# Substitutions in a nanobody against a HicA family toxin

The surface this nanobody covers spans parts of the target's helices, nearby strand residues and the loops beside them, mixing hydrophobic side chains with charged ones and accessible backbone. The target is a bacterial addiction module toxin of the HicA family. All structures and binding effects described here are computed, not measured.

Target sequence: MTRLRLVTYRELRKVAESCGFEWKRRQGSHNSFKNPEGRIIVIPDHGAQVIVRPLLRKILRDMGISVDEYHKILEKL

Starting nanobody: QLQLVESGGGLVQAGGSMRLSCAASRNIIGYKIGWHRQAPGKQRELVAKITIVSTDYADSVKGRFTISRDNTKNTVYLQMNSLKVEDTAVYYCAARPYASSRLYWGQGTQVTVSS

Computed backbone of the complex, before any changes:
Amino acid sequence: MTRLRLVTYRELRKVAESCGFEWKRRQGSHNSFKNPEGRIIVIPDHGAQVIVRPLLRKILRDMGISVDEYHKILEKL
Amino acid sequence: QLQLVESGGGLVQAGGSMRLSCAASRNIIGYKIGWHRQAPGKQRELVAKITIVSTDYADSVKGRFTISRDNTKNTVYLQMNSLKVEDTAVYYCAARPYASSRLYWGQGTQVTVSS
Repeated sequence: MTRLRLVTYRELRKVAESCGFEWKRRQGSHNSFKNPEGRIIVIPDHGAQVIVRPLLRKILRDMGISVDEYHKILEKL
Repeated sequence: QLQLVESGGGLVQAGGSMRLSCAASRNIIGYKIGWHRQAPGKQRELVAKITIVSTDYADSVKGRFTISRDNTKNTVYLQMNSLKVEDTAVYYCAARPYASSRLYWGQGTQVTVSS
């Protein structure tokens, strides 16, 4: 049984960096990252608060990774 | 634009070894990288693939070929051991970003295995 593991900004930033996304700027809680192809994603930073499941799913989709890939990346962090 | 340049091909005796290199024009961390080959009169086939979490190989090369990467040199390698005449082909490096369907190809390097 594979559940989508919820994480904070800190962990999801590391996942994004593993996929080639680099931090570019912050506005409020919103952190923008850009990959080499110019794709931009935004990850909110609310400290210890996990990123809610619907938003996490959207961000993973925008990073171009499956849930299985995401879990494997988390295991190697 | 990502550019890929293969090198290291040439003539080798059956049973021999050869290492191919794929040099990228920029950081490859955000890319899935593969080696493909095309023998005369045949369709191009995937030989090996490397991602941030795994490697994968065609059945015909398992145990003989090893894909690896050096992120400090922006380079992916294909180590080919126990070469067979059937491995004769043009070998191409290909890259796909995680967040894109775009596929970048190198120009290819010829590998010829003689008996």

Residues are numbered sequentially along each chain, not by an antibody scheme. All three binding loops (CDRs) take part at the start. In CDR1, Arg26 and Tyr31 meet target Pro36 and Glu37, while Lys32 pairs with target Glu69. In CDR2, Ile52 and Val53 rest against the target's helices. CDR3 reaches target Glu37, Arg39, Met63 and Ile65. Each variant is made from, and compared with, the best design so far, called the incumbent.

(1) I52Y/Y98V changes binder Ile52, which lies against target Ser18 and Ile73, and Tyr98 in CDR3, which contacts target Ile65. The pair seems to diminish predicted affinity greatly. The nanobody cannot be placed reliably on the target, so there are no new contacts to interpret, and neither substitution can be blamed alone.

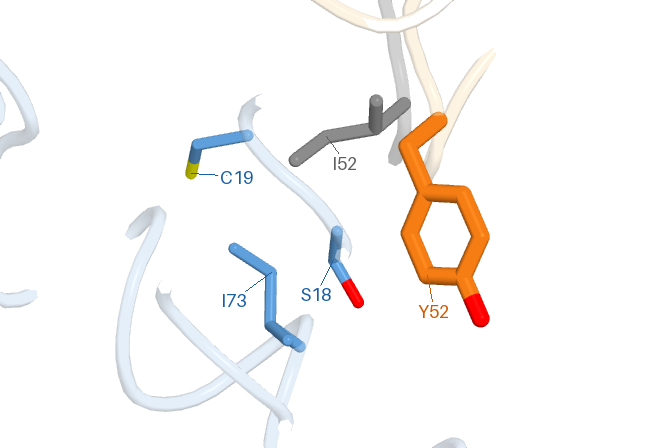
Binder I52Y, with the old side chain in gray and the new in orange, beside target Ser18, Cys19 and Ile73 in blue. These views use one predicted model apiece and draw its polar contacts as dashes; only those that persist from model to model count as bonds in the text.

(2) I52D/A99M puts a charge at the same CDR2 position and enlarges Ala99 in CDR3, which touches target Arg39 and Met63 and hydrogen-bonds to the arginine through its own backbone. The predicted change in binding is a large decrease. No dependable complex emerges. Burying a carboxylate against target Ile73 could be costly, as could fitting in the methionine, but both ideas are conjecture.

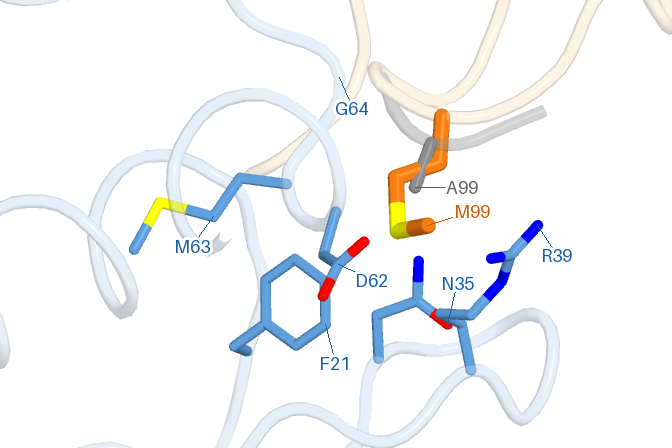
Binder A99M with target Phe21, Asn35, Arg39 and Asp62 to Gly64.

(3) V53Y/P97D replaces binder Val53, which leans on target Lys72 and Ile73, and Pro97 in CDR3, which rests on target Glu37. In this variant, the binder's modelled hold is much weaker. Its position is uncertain, so repulsion between the new aspartate and target Glu37 is only a possibility.

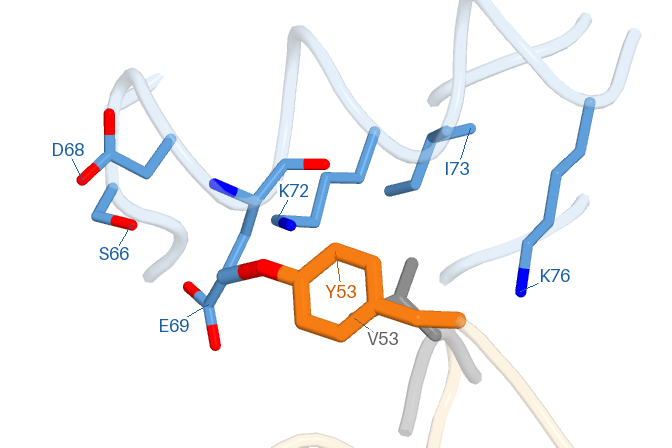
Binder V53Y near target Glu69, Lys72, Ile73 and Lys76.

(4) G30A/Y104T alters Gly30 in CDR1, which grazes target Cys19 and Gly20, and Tyr104 in CDR3, which lies against target Glu37 and hydrogen-bonds to it. Together they appear to diminish predicted affinity. The binding geometry is unresolved, though threonine is probably too short to stand in for the tyrosine.

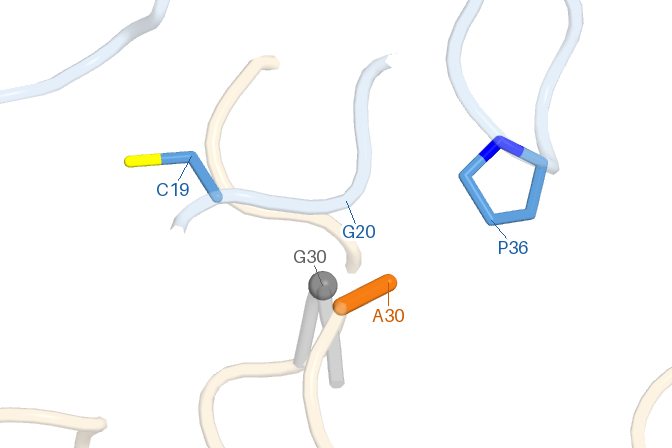
Binder G30A with target Cys19, Gly20 and Pro36.

(5) I28L changes a CDR1 residue that has no lasting contact with the target. The computed effect on binding is an increase, and this variant becomes the incumbent. The leucine makes no lasting contact either, so the interface does not explain the gain.

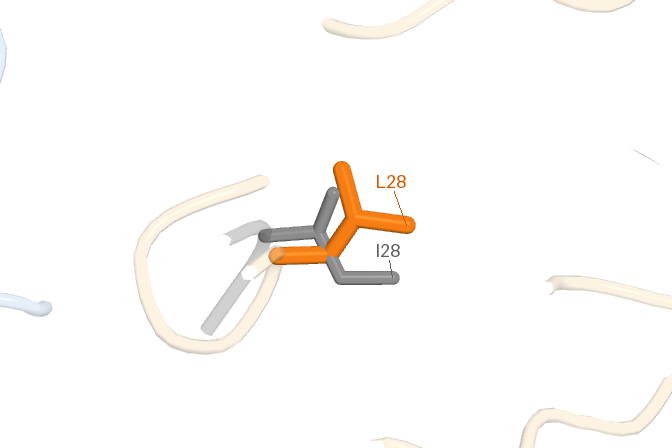
Binder I28L, with no target residue close enough to draw.

(6) A99G removes the methyl group of binder Ala99, which in the incumbent rests on target Met63. The binder's predicted hold is about the same, and the incumbent stays. The glycine backbone hydrogen-bonds to target Arg39 and to the backbone of target Met63, which may roughly repay the lost packing.

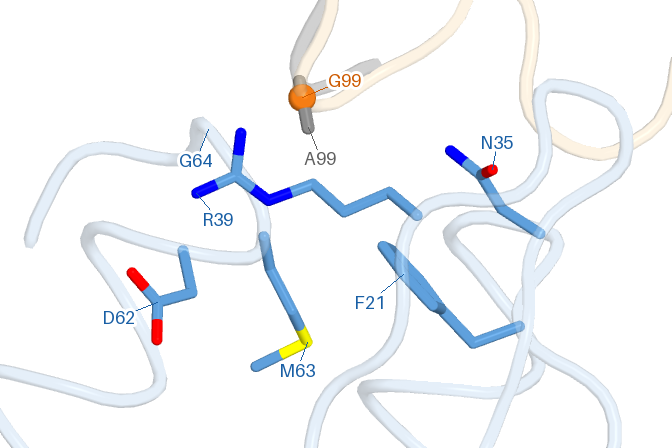
Binder A99G with target Phe21, Asn35, Arg39 and Asp62 to Gly64.

(7) K32R/I52V exchanges binder Lys32, salt-bridged to target Glu69, and shortens binder Ile52, which sits against target Ser18 and Ile73. The pair seems to enhance predicted affinity, and both are carried forward. Arginine keeps the salt bridge and adds a hydrogen bond to the backbone of target Gly64, while valine retains the packing. The guanidinium group's ability to serve two partners is a plausible reason, although neither substitution is tested alone.

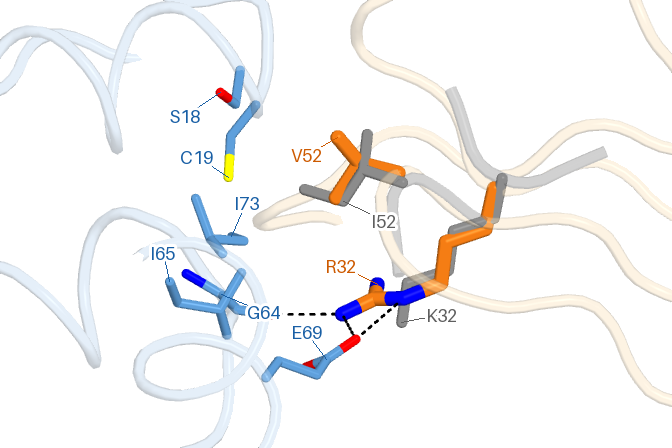
Binder K32R/I52V with target Ser18, Cys19, Gly64, Ile65, Glu69 and Ile73.

(8) I29K/A99G changes Ile29 in CDR1, which skims target Glu17 through Gly20, and again trims binder Ala99 beside target Met63. The expected change in binding is an increase, so both join the incumbent. The lysine only brushes target Glu17, Gly20 and Pro36, and the glycine again bonds to target Arg39 and Met63. Because A99G alone is neutral on an earlier incumbent, the gain may depend on the lysine or on the combination; the contacts do not settle which.

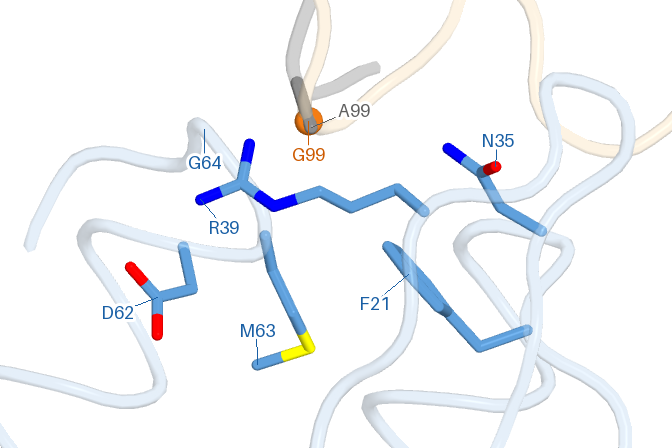
Binder A99G among target Phe21, Asn35, Arg39 and Asp62 to Gly64.

(9) K29Q/R32Y removes two positive charges from CDR1: Lys29, at the fringe near target Glu17, and Arg32, which engages target Gly64 and Glu69. In this variant, the predicted hold is weaker. Glutamine hydrogen-bonds to the backbone of target Glu17, and tyrosine to both of the arginine's former partners. Binder Ser100 gains a bond to target Asn35, while binder Tyr31 loses its bond to target Glu37. The new neutral bonds may not make up for that loss and the missing salt bridge.

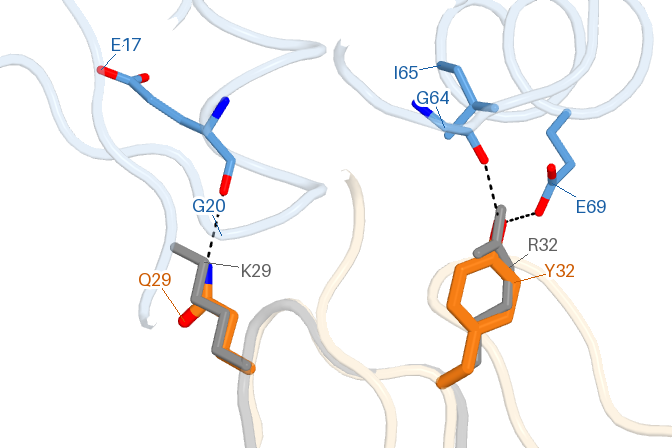
Binder K29Q/R32Y with target Glu17, Gly20, Gly64, Ile65 and Glu69.

(10) S100K lengthens Ser100 in CDR3, which only grazes target Glu37 in the incumbent. It appears to diminish computed affinity. The lysine forms no salt bridge with that glutamate and instead brushes target Arg39, where like charges may repel.

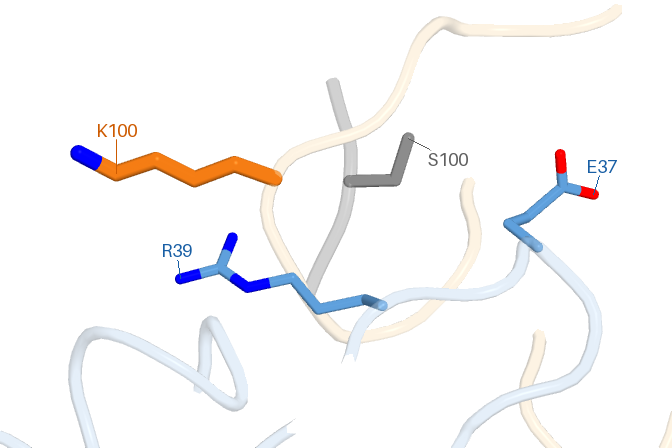
Binder S100K with target Glu37 and Arg39.

(11) T55E adds a negative charge at Thr55 in CDR2, which has no stable partner on the target. There is essentially no predicted change in binding, and the threonine stays. The glutamate finds no partner either, as suits a position outside the interface.

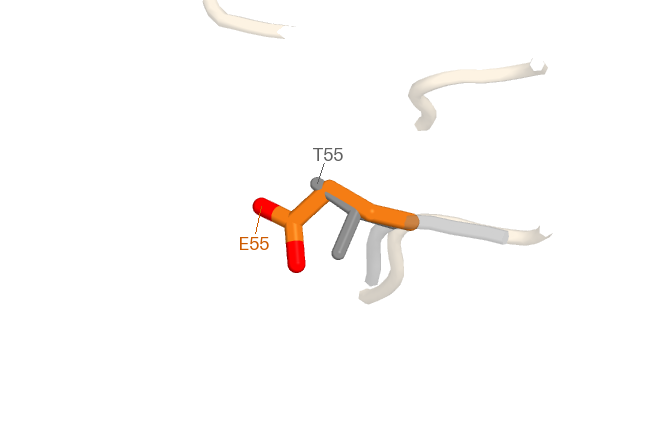
Binder T55E, with no target residue near enough to show.

(12) P97A removes the ring of binder Pro97, which rests on target Glu37. The modelled hold on the target is stronger, and this variant becomes the incumbent. Alanine makes only glancing contact with target Asn35, Pro36 and Glu37, but binder Ser100 now hydrogen-bonds to target Asn35 and settles against target Glu37. Proline restricts the backbone, so replacing it may let CDR3 seat a nearby residue better.

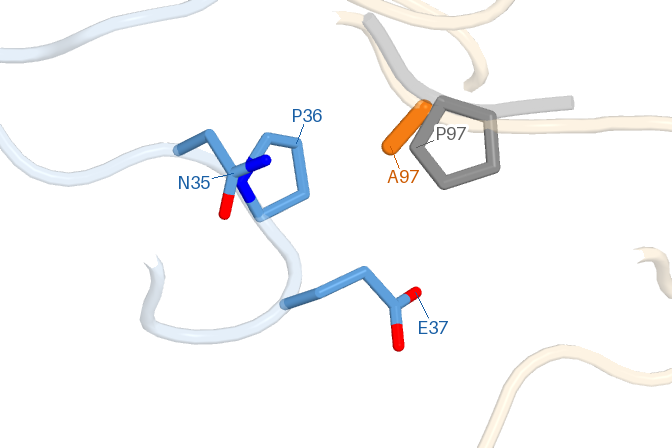
Binder P97A with target Asn35, Pro36 and Glu37.

(13) S100K returns, now replacing a binder serine that bonds to target Asn35 and lies against target Glu37. It seems to diminish predicted affinity sharply. The lysine lies along target Glu37 and Arg39 without the hydrogen bond, and binder Tyr31 and Ala97 gain packing on that glutamate. The penalty is larger than in variant 10, probably because the serine now has more to lose.

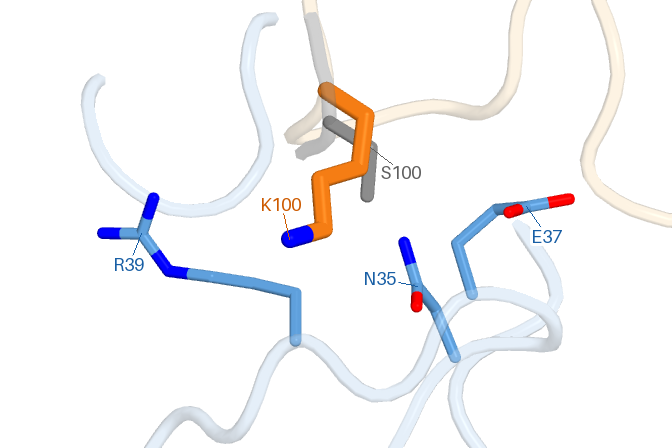
Binder S100K with target Asn35, Glu37 and Arg39.

(14) G30W/Y104R enlarges binder Gly30, close to target Cys19 and Gly20, and replaces binder Tyr104, a partner of target Glu37. The computed effect on binding is a large decrease. Tryptophan spreads over target Ser18 to Gly20 and Pro36, and arginine forms a salt bridge with target Glu37. However, binder Arg26 loses its own bridge to that glutamate, and binder Val53 loses a backbone hydrogen bond to target Lys76. The new contacts apparently displace established ones.

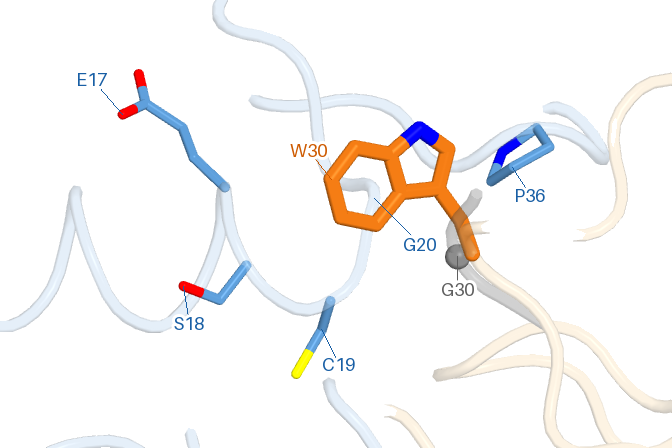
Binder G30W with target Glu17 to Gly20 and Pro36.

(15) A97Y/Y104R puts a large ring at binder Ala97, which skims target Asn35 to Glu37, and again removes the binder tyrosine bonded to target Glu37. In this variant, the predicted hold is far weaker. The new tyrosine covers target Pro36 and Glu37, while binder Tyr31 loses its contacts with both. Arginine again pairs with the glutamate as binder Arg26 lets go, which suggests competition for an already crowded loop.

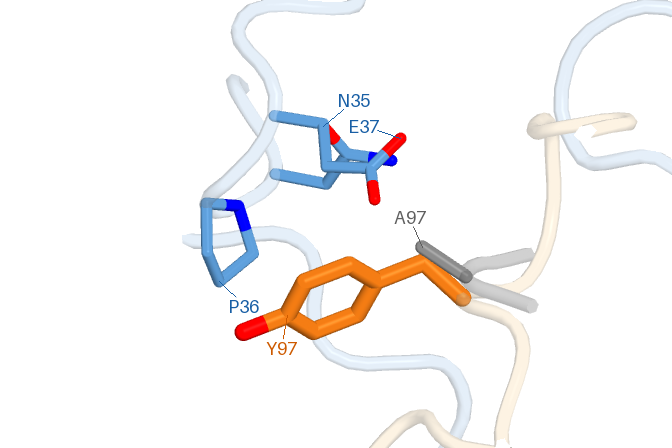
Binder A97Y with target Asn35, Pro36 and Glu37.

(16) Y98L/G99M changes two CDR3 neighbours. Binder Tyr98 by now nestles against target Cys19, Ile65 and Glu69, hydrogen-bonds to that glutamate, and bonds through its backbone to target Asn35; binder Gly99 bonds to target Arg39 and Met63. The pair appears to diminish modelled affinity greatly. Leucine keeps only the contact with target Cys19. Methionine touches target Arg39 and Gly64 and keeps the bond to the arginine, but not the one to target Met63. Binder Ser100 also loses its contacts, so despite new packing by binder Lys29 and Ala97, CDR3 probably sits less well.

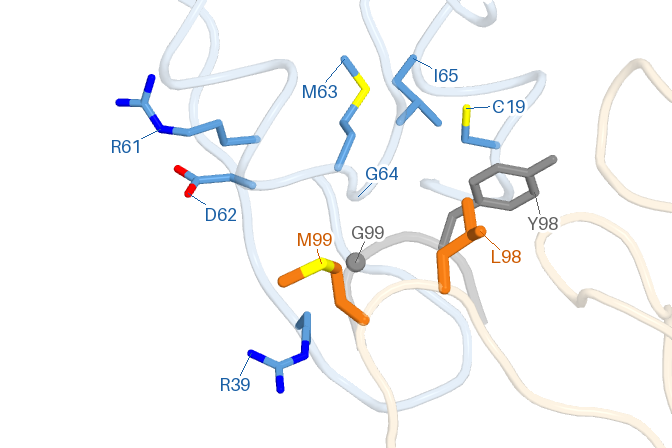
Binder Y98L/G99M with target Cys19, Arg39 and Arg61 to Ile65.

(17) G30W/V52R enlarges binder Gly30, beside target Cys19 and Gly20, and binder Val52, which rests on target Ser18 and Ile73. The predicted change in binding is a steep decrease. Tryptophan covers the same patch as before, while arginine trades the valine's packing for a hydrogen bond to the backbone of target Ser18. Binder Ala97 gains contact with target Glu37, but binder Tyr31 leaves target Pro36 and binder Val53 loses its bond to target Lys76. That bond disappears in both tryptophan variants, hinting that bulk here shifts the nanobody.

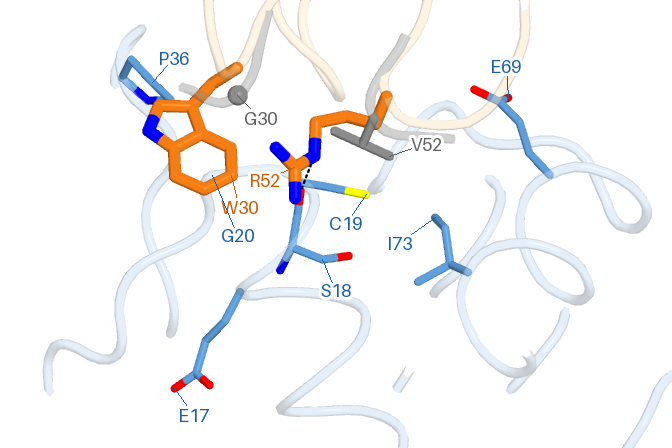
Binder G30W/V52R with target Glu17 to Gly20, Pro36, Glu69 and Ile73.

(18) R32D/S100N reverses the charge of binder Arg32, partner to target Gly64 and Glu69, and modestly enlarges binder Ser100, beside target Asn35 and Glu37. The binder's expected hold is weaker. Asparagine preserves the serine's contacts, and binder Ala97 gains packing on target Glu37. Aspartate, though, finds no steady partner, and binder Tyr98 loses its hydrogen bond to target Glu69. The charge reversal is the likelier cause, although it is not isolated.

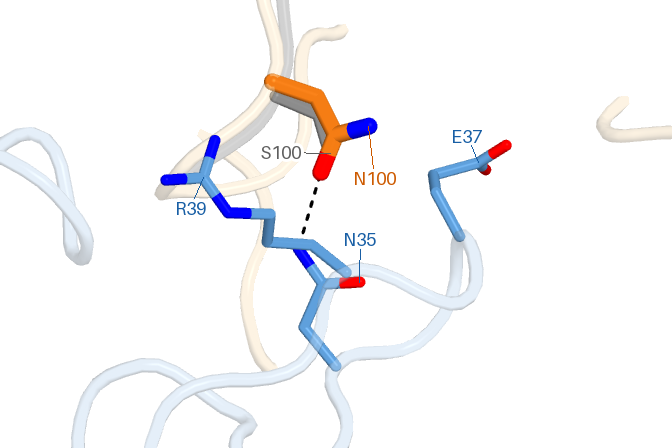
Binder S100N with target Asn35, Glu37 and Arg39.

(19) Y98A strips the ring from binder Tyr98, which lies against target Cys19, Ile65 and Glu69. It seems to diminish predicted affinity severely. Alanine merely grazes target Asn35, Met63 and Gly64. Binder Gly99 loses its bond to target Met63 and binder Ser100 loses its contacts, although binder Lys29 gains contacts with target Glu17 and Ser18. This single substitution suggests that the tyrosine both fills a hydrophobic patch and positions its neighbours.

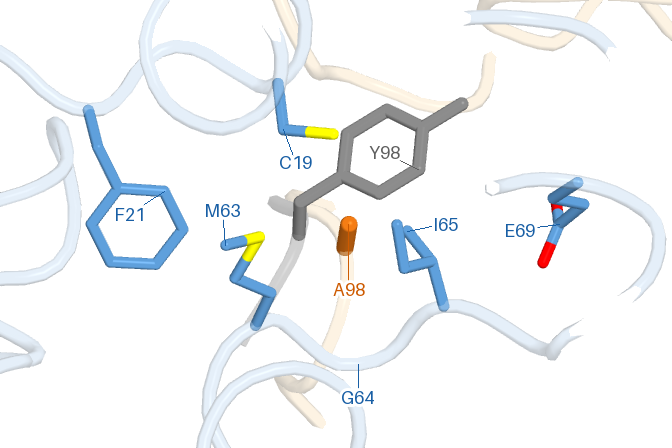
Binder Y98A with target Cys19, Phe21, Met63 to Ile65 and Glu69.

The best design overall is variant 12, which carries I28L/I29K/K32R/I52V/P97A/A99G. It is predicted to bind far better than the starting nanobody, and its interface is modelled with confidence.

Final nanobody: QLQLVESGGGLVQAGGSMRLSCAASRNLKGYRIGWHRQAPGKQRELVAKITVVSTDYADSVKGRFTISRDNTKNTVYLQMNSLKVEDTAVYYCAARAYGSSRLYWGQGTQVTVSS

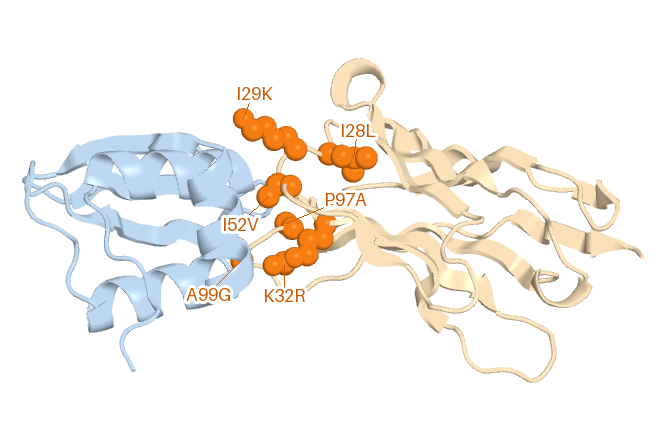
The final complex, with the target in pale blue, the binder in pale orange and the side chains that differ from the start as orange spheres.

Against this target, the predictions favor a CDR3 built around Tyr98, whose ring meets target Cys19, Ile65 and Glu69. Its neighbours do best small: binder Ala97 seems to let the loop settle, Gly99 offers its backbone to target Arg39 and Met63, and binder Ser100 bonds to target Asn35. They also favor a positive partner for each of the two glutamates at the heart of the site. Binder Arg32 serves target Glu69, while binder Arg26, supported by Tyr31 and Tyr104, serves target Glu37. Compact hydrophobic residues at binder positions 52 and 53 suit the helical surface around target Ile73, and binder Leu28 helps for reasons the contacts do not show.

The clearest things to avoid in the binder, each tested alone, are removing the ring of Tyr98 and placing lysine at position 100. With less certainty, since the evidence comes from paired substitutions, the predictions also disfavor enlarging Gly30, losing the positive charge at 32, putting bulky or charged residues at 52 or 97, adding a large side chain at 53 or 99, and replacing Tyr104. On this surface they favor modest substitutions that preserve existing bonds over large ones that gain contacts at their neighbours' expense.